# Side-chain requirements for a minibinder against a GGDEF domain protein

The target was a diguanylate cyclase (GGDEF) domain-containing protein from *Paucidesulfovibrio gracilis*: MDRIDHALARVARYGNRAGLLCLDINTFRSVNESLGLDVGDQVLREAGQRIQSSLREMDTAARMGDDEFVVVLQDIEDADEAVSVGQRIRKSLGRPFAACGTICRELVVSIGISVCPEHGTTVDALLKKADQAMYRAKRHKQGGVALWEDLLVV

The starting design was a 94-residue minibinder: GRRVLLDVDDLSEMIDRARRRGYDVSDTDGWDEEEIRAIYRDAIRAAEADGDFDRIRRETWDRAERIADRMPDFRSARSLRKLIDALVEELEER

Predicted structure:
């Protein structure tokens, strides 16, 4: 969480934007059950590498639990940039995972996005909203990328 | 009859089951026990009735989302969603 705090401090100081992505691998427990824990561990390692490869040096990715990642995007222009990064990550994780002698499975990934300052200026608010958007994407069997929005605007 | 399997009505037991499955349920601030038990009960009842797990998953997560939106902070909202993830996973295995 220290990385998120640093990104938010930069937004407050310089007036730029930061993006926060919560990622859930919808099918990871099914991978472990079907292919075993060793293959599941290989898939997680490769997933982490693919997520990192989709980010700039200033951006951060960290695991939160067994099947979730949090990504912090520093110094973004707007929410569309955060959505584009999320779509790039989902596309990357959607490609088959190759392991020596093992049939690969594509991952179903759900990604929720919040943007500072538009969606909040505290770590807790941004995480909660990104997590909420992520669960909206989980409603769909194929997952997806969702930007947080205010559902009470009616 | 089947009440032995459905006697897991205690929130503490629901949390213990989720934790045994590896789900991080660590913060229950702001949880309304009766609301959460109602989700659990209705999901079990729906699974026993028709077994359309895609629909049950969506409806259960929709209800969980609305409750989580009212939680006081991220950790309690996430814990609720983890509890519900564990429930859905358990139902699909049965």
């Amino acid at each position: 969480m220290d990385r998120i705090d640093h990104a938010l401090a930069r937004v407050a100081r310089y007036g730029n934007r930061a993006g926060l992505l919560c990622l859930d691998i919808n099918t990871f427990r099914s991978v472990n059950e079907s292919l075993g824990l060793d293959v599941g561990d290989q898939v997680l390692r490769e997933a982490g590498q693919r997520i990192q490869s989709s980010l700039r040096e200033m951006d951060t990715a960290a695991r939160m639990g067994d099947d979730e990642f949090v990504v912090v995007l520093q110094d973004i222009e707007d929410a569309d940039e955060a959505v584009s990064v999320g779509q790039r990550i989902r596309k990357s994780l959607g490609r088959p995972f190759a392991a020596c002698g093992t049939i690969c499975r594509e991952l179903v990934v759900s990604i929720g996005i919040s943007v500072c300052p538009e969606h909040g200026t505290t770590v807790d608010a941004l995480l909660k909203k990104a997590d909420q958007a992520m669960y909206r994407a989980k409603r769909h069997k194929q997952g997806g990328v969702a930007l947080w929005e205010d559902l009470l605007v009616v | 009859g089947r009440r032995v399997l459905l006697d897991v009505d205690d929130l503490s037991e629901m949390i213990d089951r989720a934790r045994r499955r590896g789900y991080d349920v660590s913060d229950t601030d702001g949880w309304d026990e009766e609301e959460i038990r109602a989700i659990y009960r209705d999901a079990i009842r729906a699974a026993e009735a028709d077994g359309d797990f895609d629909r049950i998953r969506r409806e259960t997560w929709d209800r969980a989302e609305r409750i989580a939106d009212r939680m006081p902070d991220f950790r309690s909202a996430r814990s609720l969603r983890k509890l519900i993830d564990a429930l859905v996973e358990e139902l699909e295995e049965r």

The site centred on a helical stretch of the target bearing D124, L127, K128, D131, Q132, Y135, R136, K138 and R139, flanked by R29, M64 and E68. The binder faced it mainly with helices 3 and 4. All structures and binding effects described here were computed, not measured in a laboratory. Each mutant was compared with the template, the best design up to that point.

## 1. R70->G + D85->E

Binder R70 had no stable contact, while D85 in helix 4 engaged target Y135 and K138. The pair was predicted to be neutral and was not retained. E85 lost Y135 but kept the K138 salt bridge, which may have sufficed.

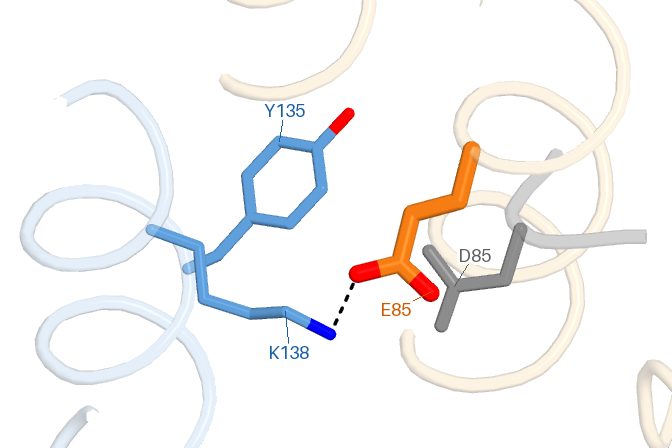
D85->E (old side chain gray, new orange) beside target Y135 and K138 (blue). Each close-up shows one of several predicted models, with close polar atoms joined by dashes; a bond that most other predictions lack is treated as absent in the text.

## 2. F74->W + R81->Y

In helix 4, F74 lay against target M64, L127, K128 and D131, with a backbone hydrogen bond to D124. R81 touched target Y135 and paired with D131. The mutant outperformed the template in silico and replaced it. W74 additionally reached target M1 and hydrogen-bonded to D131, while Y81 rested on Q132 and Y135, and binder R78 took over the D131 salt bridge. Broader aromatic packing probably helped, although neither substitution was isolated.

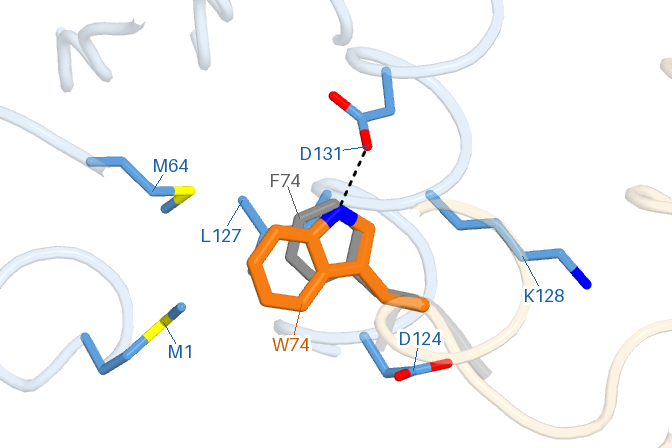
F74->W among target M1, M64, D124, L127, K128 and D131.

## 3. Y23->F + W74->P + K82->Q

Binder Y23, in a loop, touched target R29, W74 covered the patch around M64 and L127, and K82 paired with E68. Predicted binding was greatly reduced. No reliable pose emerged, plausibly because proline could not replace the large ring and a salt bridge was removed as well.

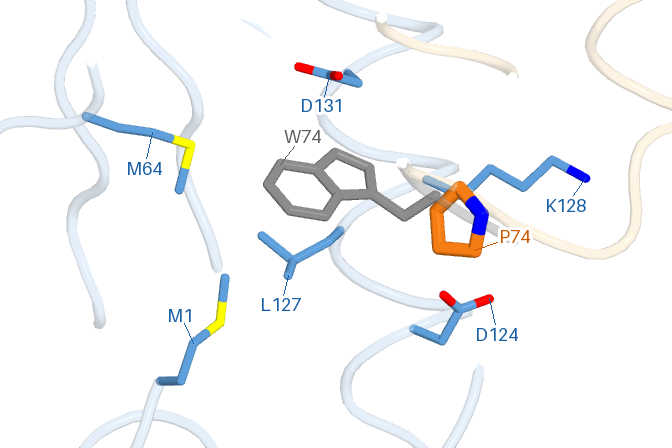
W74->P, overlaid on the earlier pose, near target M64, L127 and K128.

## 4. A49->R + F53->L + W74->P

Binder A49 (helix 2) and F53 (helix 3) made no lasting target contact, unlike W74. The modelled interface deteriorated. R49 and L53 stayed clear of the target, and P74 retained only target K128, making the lost ring the likeliest cause.

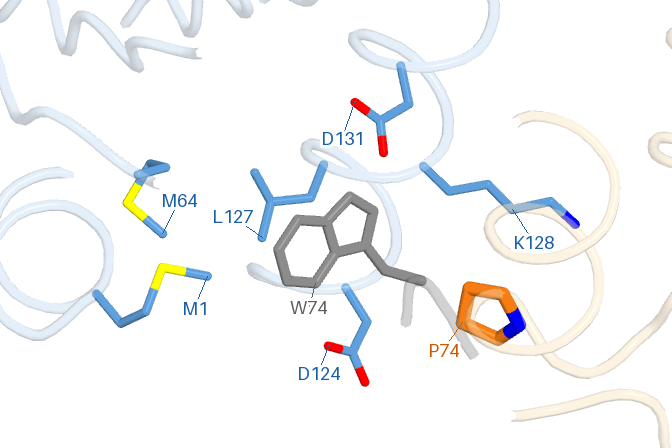
W74->P beside target M1, M64, L127 and K128.

## 5. E65->R + D69->P + R78->Q

In helix 3, E65 bridged target R136 and R139 and contacted Q132, while D69 made a backbone hydrogen bond to K128. R78 in helix 4 paired with target E68 and D131. A large predicted loss followed, with no dependable pose. Arginine at 65 would face like charges, proline could distort the helix, and glutamine cannot form salt bridges, so each may have contributed.

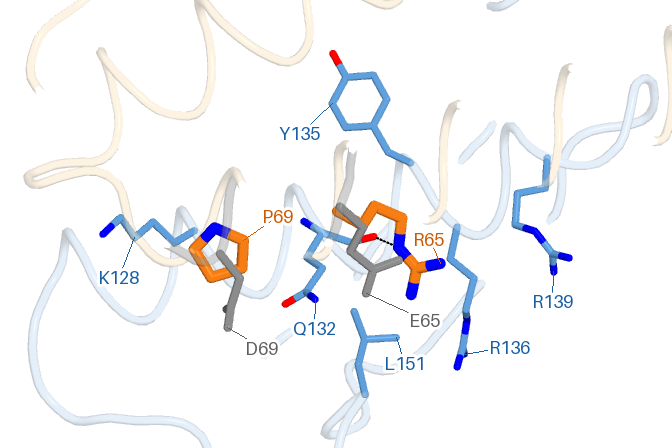
E65->R + D69->P near target K128, Q132, R136 and R139.

## 6. M71->L + W74->L + Y81->R

Loop residue M71 bonded through its backbone to target K128, W74 lay on M64 and L127, and Y81 on Q132 and Y135. The combination was predicted to be strongly deleterious. Its placement was uncertain, but since the starting design had accommodated R81, suspicion fell more on the smaller, non-aromatic L74.

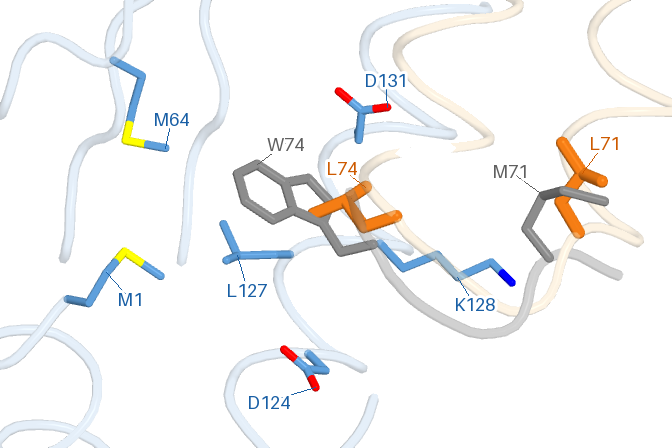
W74->L + M71->L near target M64, L127 and K128.

## 7. D73->L + R78->L + D85->W

Loop residue D73 only grazed target D124, whereas R78 bridged E68 and D131, and D85 bridged K138. This mutant underperformed badly in silico. It could not be placed reliably, perhaps because hydrophobic side chains had replaced the partners of three target charges.

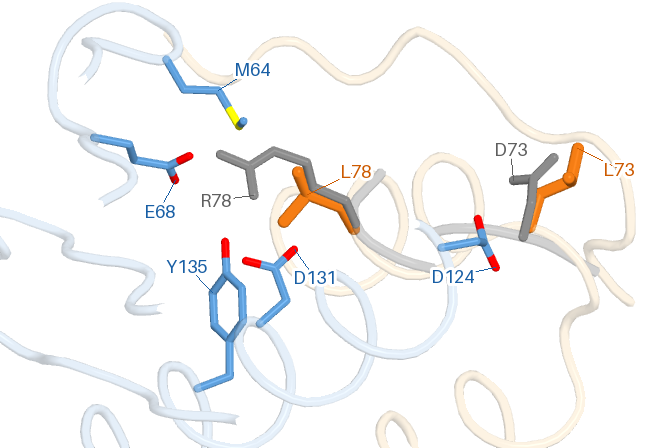
R78->L + D73->L, superimposed on the earlier pose, near target E68, D124 and D131.

## 8. Y23->E + E65->W

Binder Y23 rested on target R29, and E65 engaged Q132, R136 and R139. Predicted binding was reduced. E23 found no stable partner and W65 merely lay against target R136, suggesting that bulk did not compensate for two salt bridges.

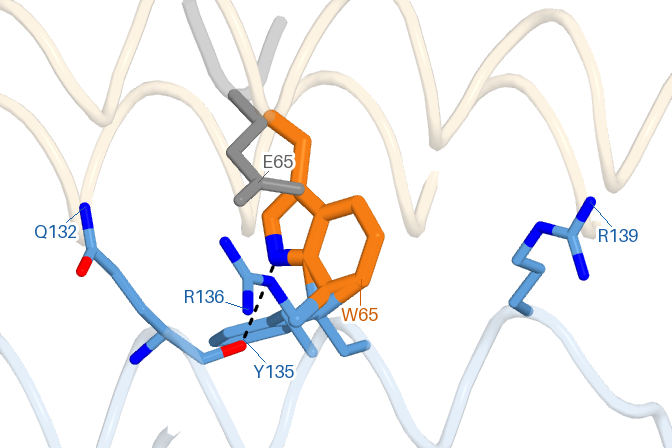
E65->W facing target Q132, Y135, R136 and R139.

## 9. Y23->F + E65->K

The same binder positions were varied, Y23 beside target R29 and E65 opposite the arginine pair. The result was a predicted loss. F23 left target R29, and K65 only brushed Q132 and L151. Charge reversal was a plausible cause, though position 23 could have contributed.

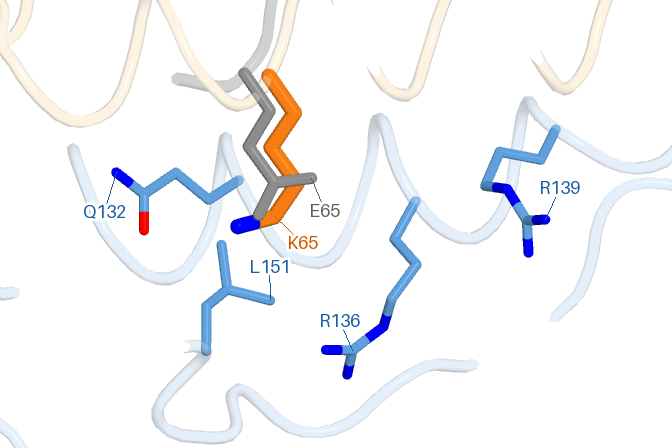
E65->K near target Q132, R136, R139 and L151.

## 10. D62->N + D69->N

In helix 3, D62 formed a salt bridge with target R139, and D69 a backbone hydrogen bond with K128. Predicted binding was essentially unchanged, and the template stayed. N62 hydrogen-bonded to target R139 and N69 to Q132, so neutral polar groups appeared adequate here.

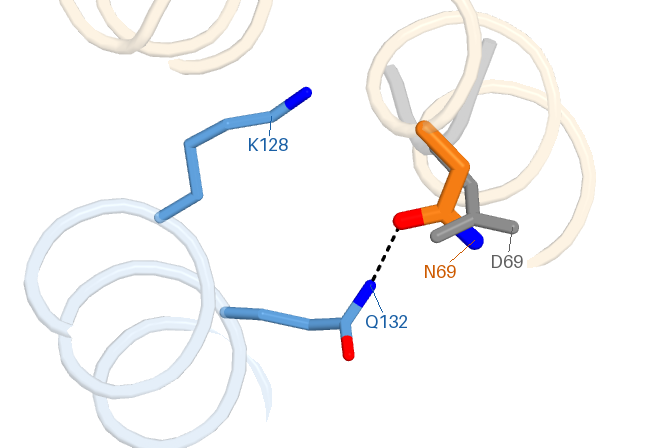
D69->N beside target K128 and Q132.

## 11. R57->K + D62->M + A77->F

Binder R57 (helix 3) lay near the like charge of target K141, D62 paired with R139, and A77 (helix 4) touched K128. The mutant underperformed in silico. K57 engaged target R139 and F77 spread over K128, D131 and Q132, but M62 made no stable contact. Binder E65 also lost target Q132 and W74 lost M1, so the phenyl ring may have crowded neighbouring contacts.

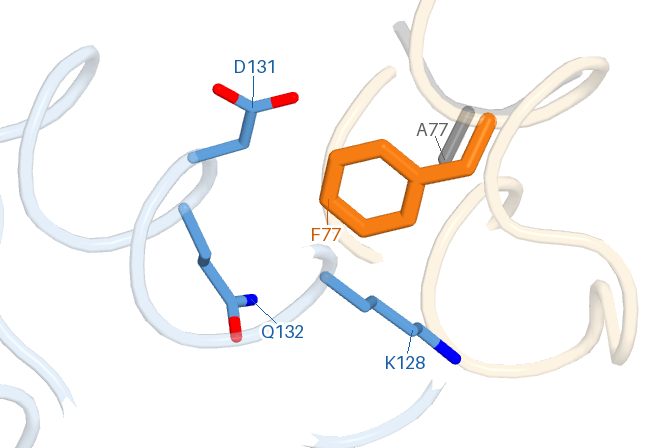
A77->F against target K128, D131 and Q132.

## 12. G22->A + E65->Q + K82->R

Loop residue G22 had no regular target contact, E65 bridged target R136 and R139, and K82 bridged E68. Together the substitutions were predicted to be deleterious. No trustworthy pose was obtained. Because R82 preserved its charge, neutralising position 65 seemed the more likely cause.

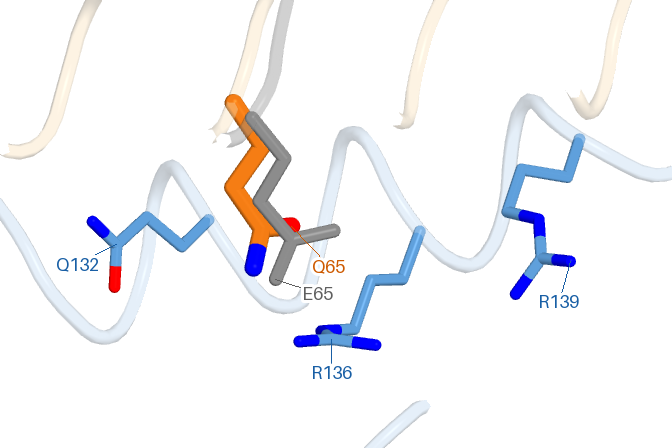
E65->Q near target Q132, R136 and R139.

## 13. V4->P + W61->F + M71->L

Binder V4, in a loop, had no persistent target contact. W61 in helix 3 lay on target Y135 and R139, and M71 made its backbone bond to K128. The modelled interface improved greatly, and this mutant became the template. F61 and L71 kept those contacts, and P4 made none. Binder R57 gained a hydrogen bond to the backbone of target K138, R58 met R139 and D85 met Y135, although the E65 hydrogen bond to target Q132 and the R78 bridge to target D131 disappeared. The smaller ring may have let helix 3 settle closer, but the contacts did not clearly explain so large an effect.

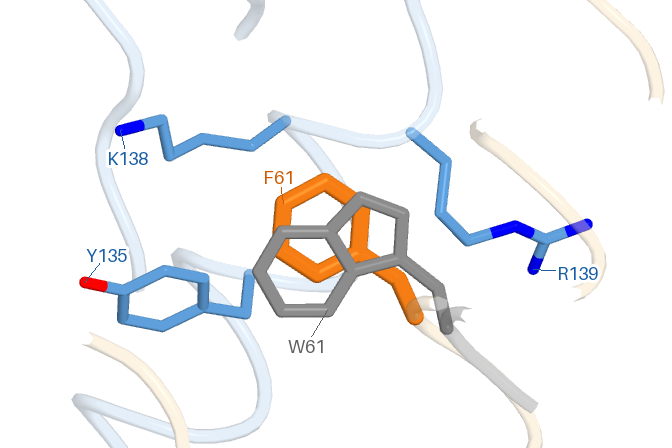
W61->F against target Y135, K138 and R139.

## 14. D73->S + L80->V + K82->R

Binder D73 skimmed target D124 and K128, L80 in helix 4 had no stable contact, and K82 paired with E68. A predicted gain made this the new template. S73 and V80 changed little, whereas R82 bridged both target E68 and D131 and lay against Y135, to which binder D85 regained a hydrogen bond. Arginine's broad guanidinium group probably suited the two acids, though it was not tested alone.

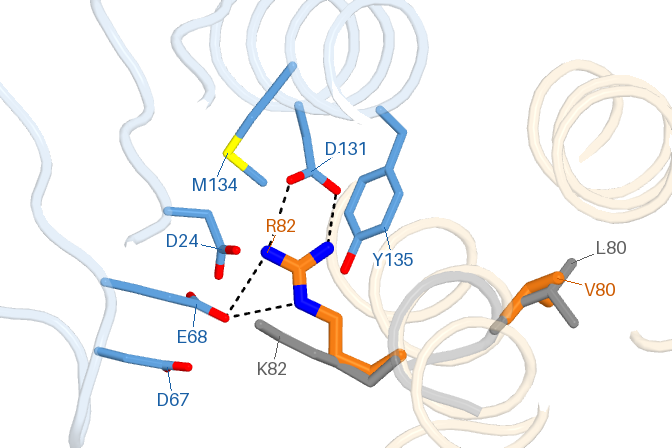
K82->R + L80->V near target E68, D131, M134 and Y135.

## 15. R57->Y + R82->M + D85->Y

Binder R57 contacted target K138, R139 and K141. R82 bridged target E68 and D131, D85 bridged K138, and both touched Y135. Predicted binding was sharply reduced. The pose was unresolved, consistent with the removal of three salt bridges.

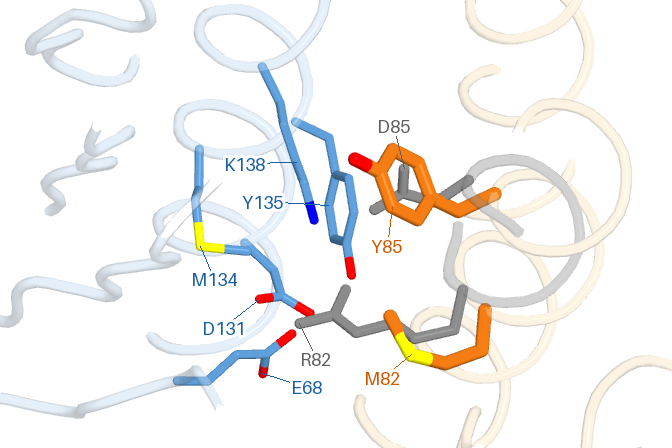
R82->M + D85->Y near target E68, D131, Y135 and K138.

## 16. R21->V + L71->V + R82->E

Binder R21 in helix 1 sat near the like charge of target R29, L71 bonded to K128, and R82 paired with E68 and D131. The modelled interface deteriorated severely. V21 had no stable contact and V71 kept the backbone bond. E82 hydrogen-bonded to target Y135 but sat close to E68, and binder W74 and D85 lost contacts. Repulsion between the acids was the likeliest explanation.

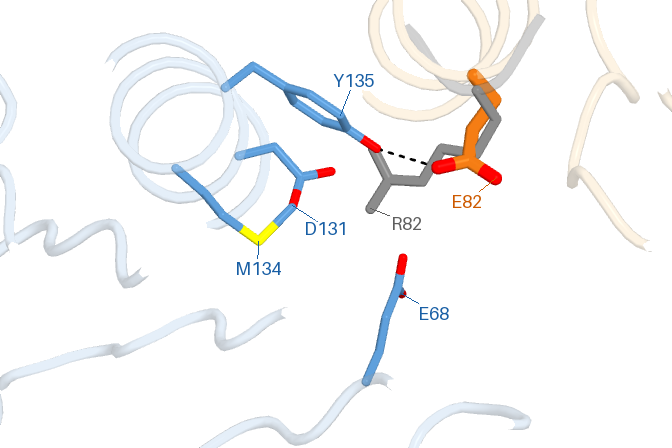
R82->E near target E68, D131, M134 and Y135.

## What the target wants from a binder

Mutant 14 was the best design overall, with a confidently modelled interface, and it far outperformed the starting design in silico. It carried V4->P + W61->F + M71->L + D73->S + F74->W + L80->V + Y81 in place of R81 + K82->R.

Its sequence was: GRRPLLDVDDLSEMIDRARRRGYDVSDTDGWDEEEIRAIYRDAIRAAEADGDFDRIRRETFDRAERIADRLPSWRSARSVYRLIDALVEELEER

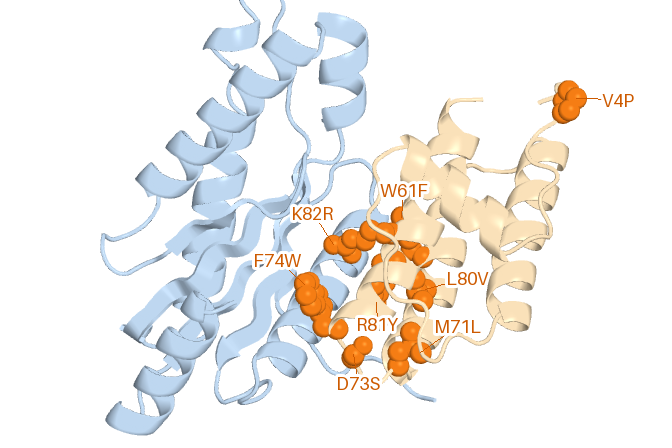
The final complex, with the target pale blue, the binder pale orange and side chains differing from the start as orange spheres.

The predictions favoured aromatic side chains at three binder positions: tryptophan at 74 on target M1, M64, L127 and K128, tyrosine at 81 on Q132 and Y135, and phenylalanine at 61 on Y135, K138 and R139. Around these they favoured complementary charges, with glutamate at 65 for target R136 and R139, arginine at 78 for E68, arginine at 82 for E68 and D131, and an acid at 85 for K138. Binder positions 62 and 69 tolerated asparagine.

The predictions disfavoured proline or leucine at 74, loss of the negative charge at 65, an acid at 82, hydrophobic replacements of the salt-bridging residues, and possibly bulk at 77. Because substitutions were always made in groups, each single-position preference remained an inference.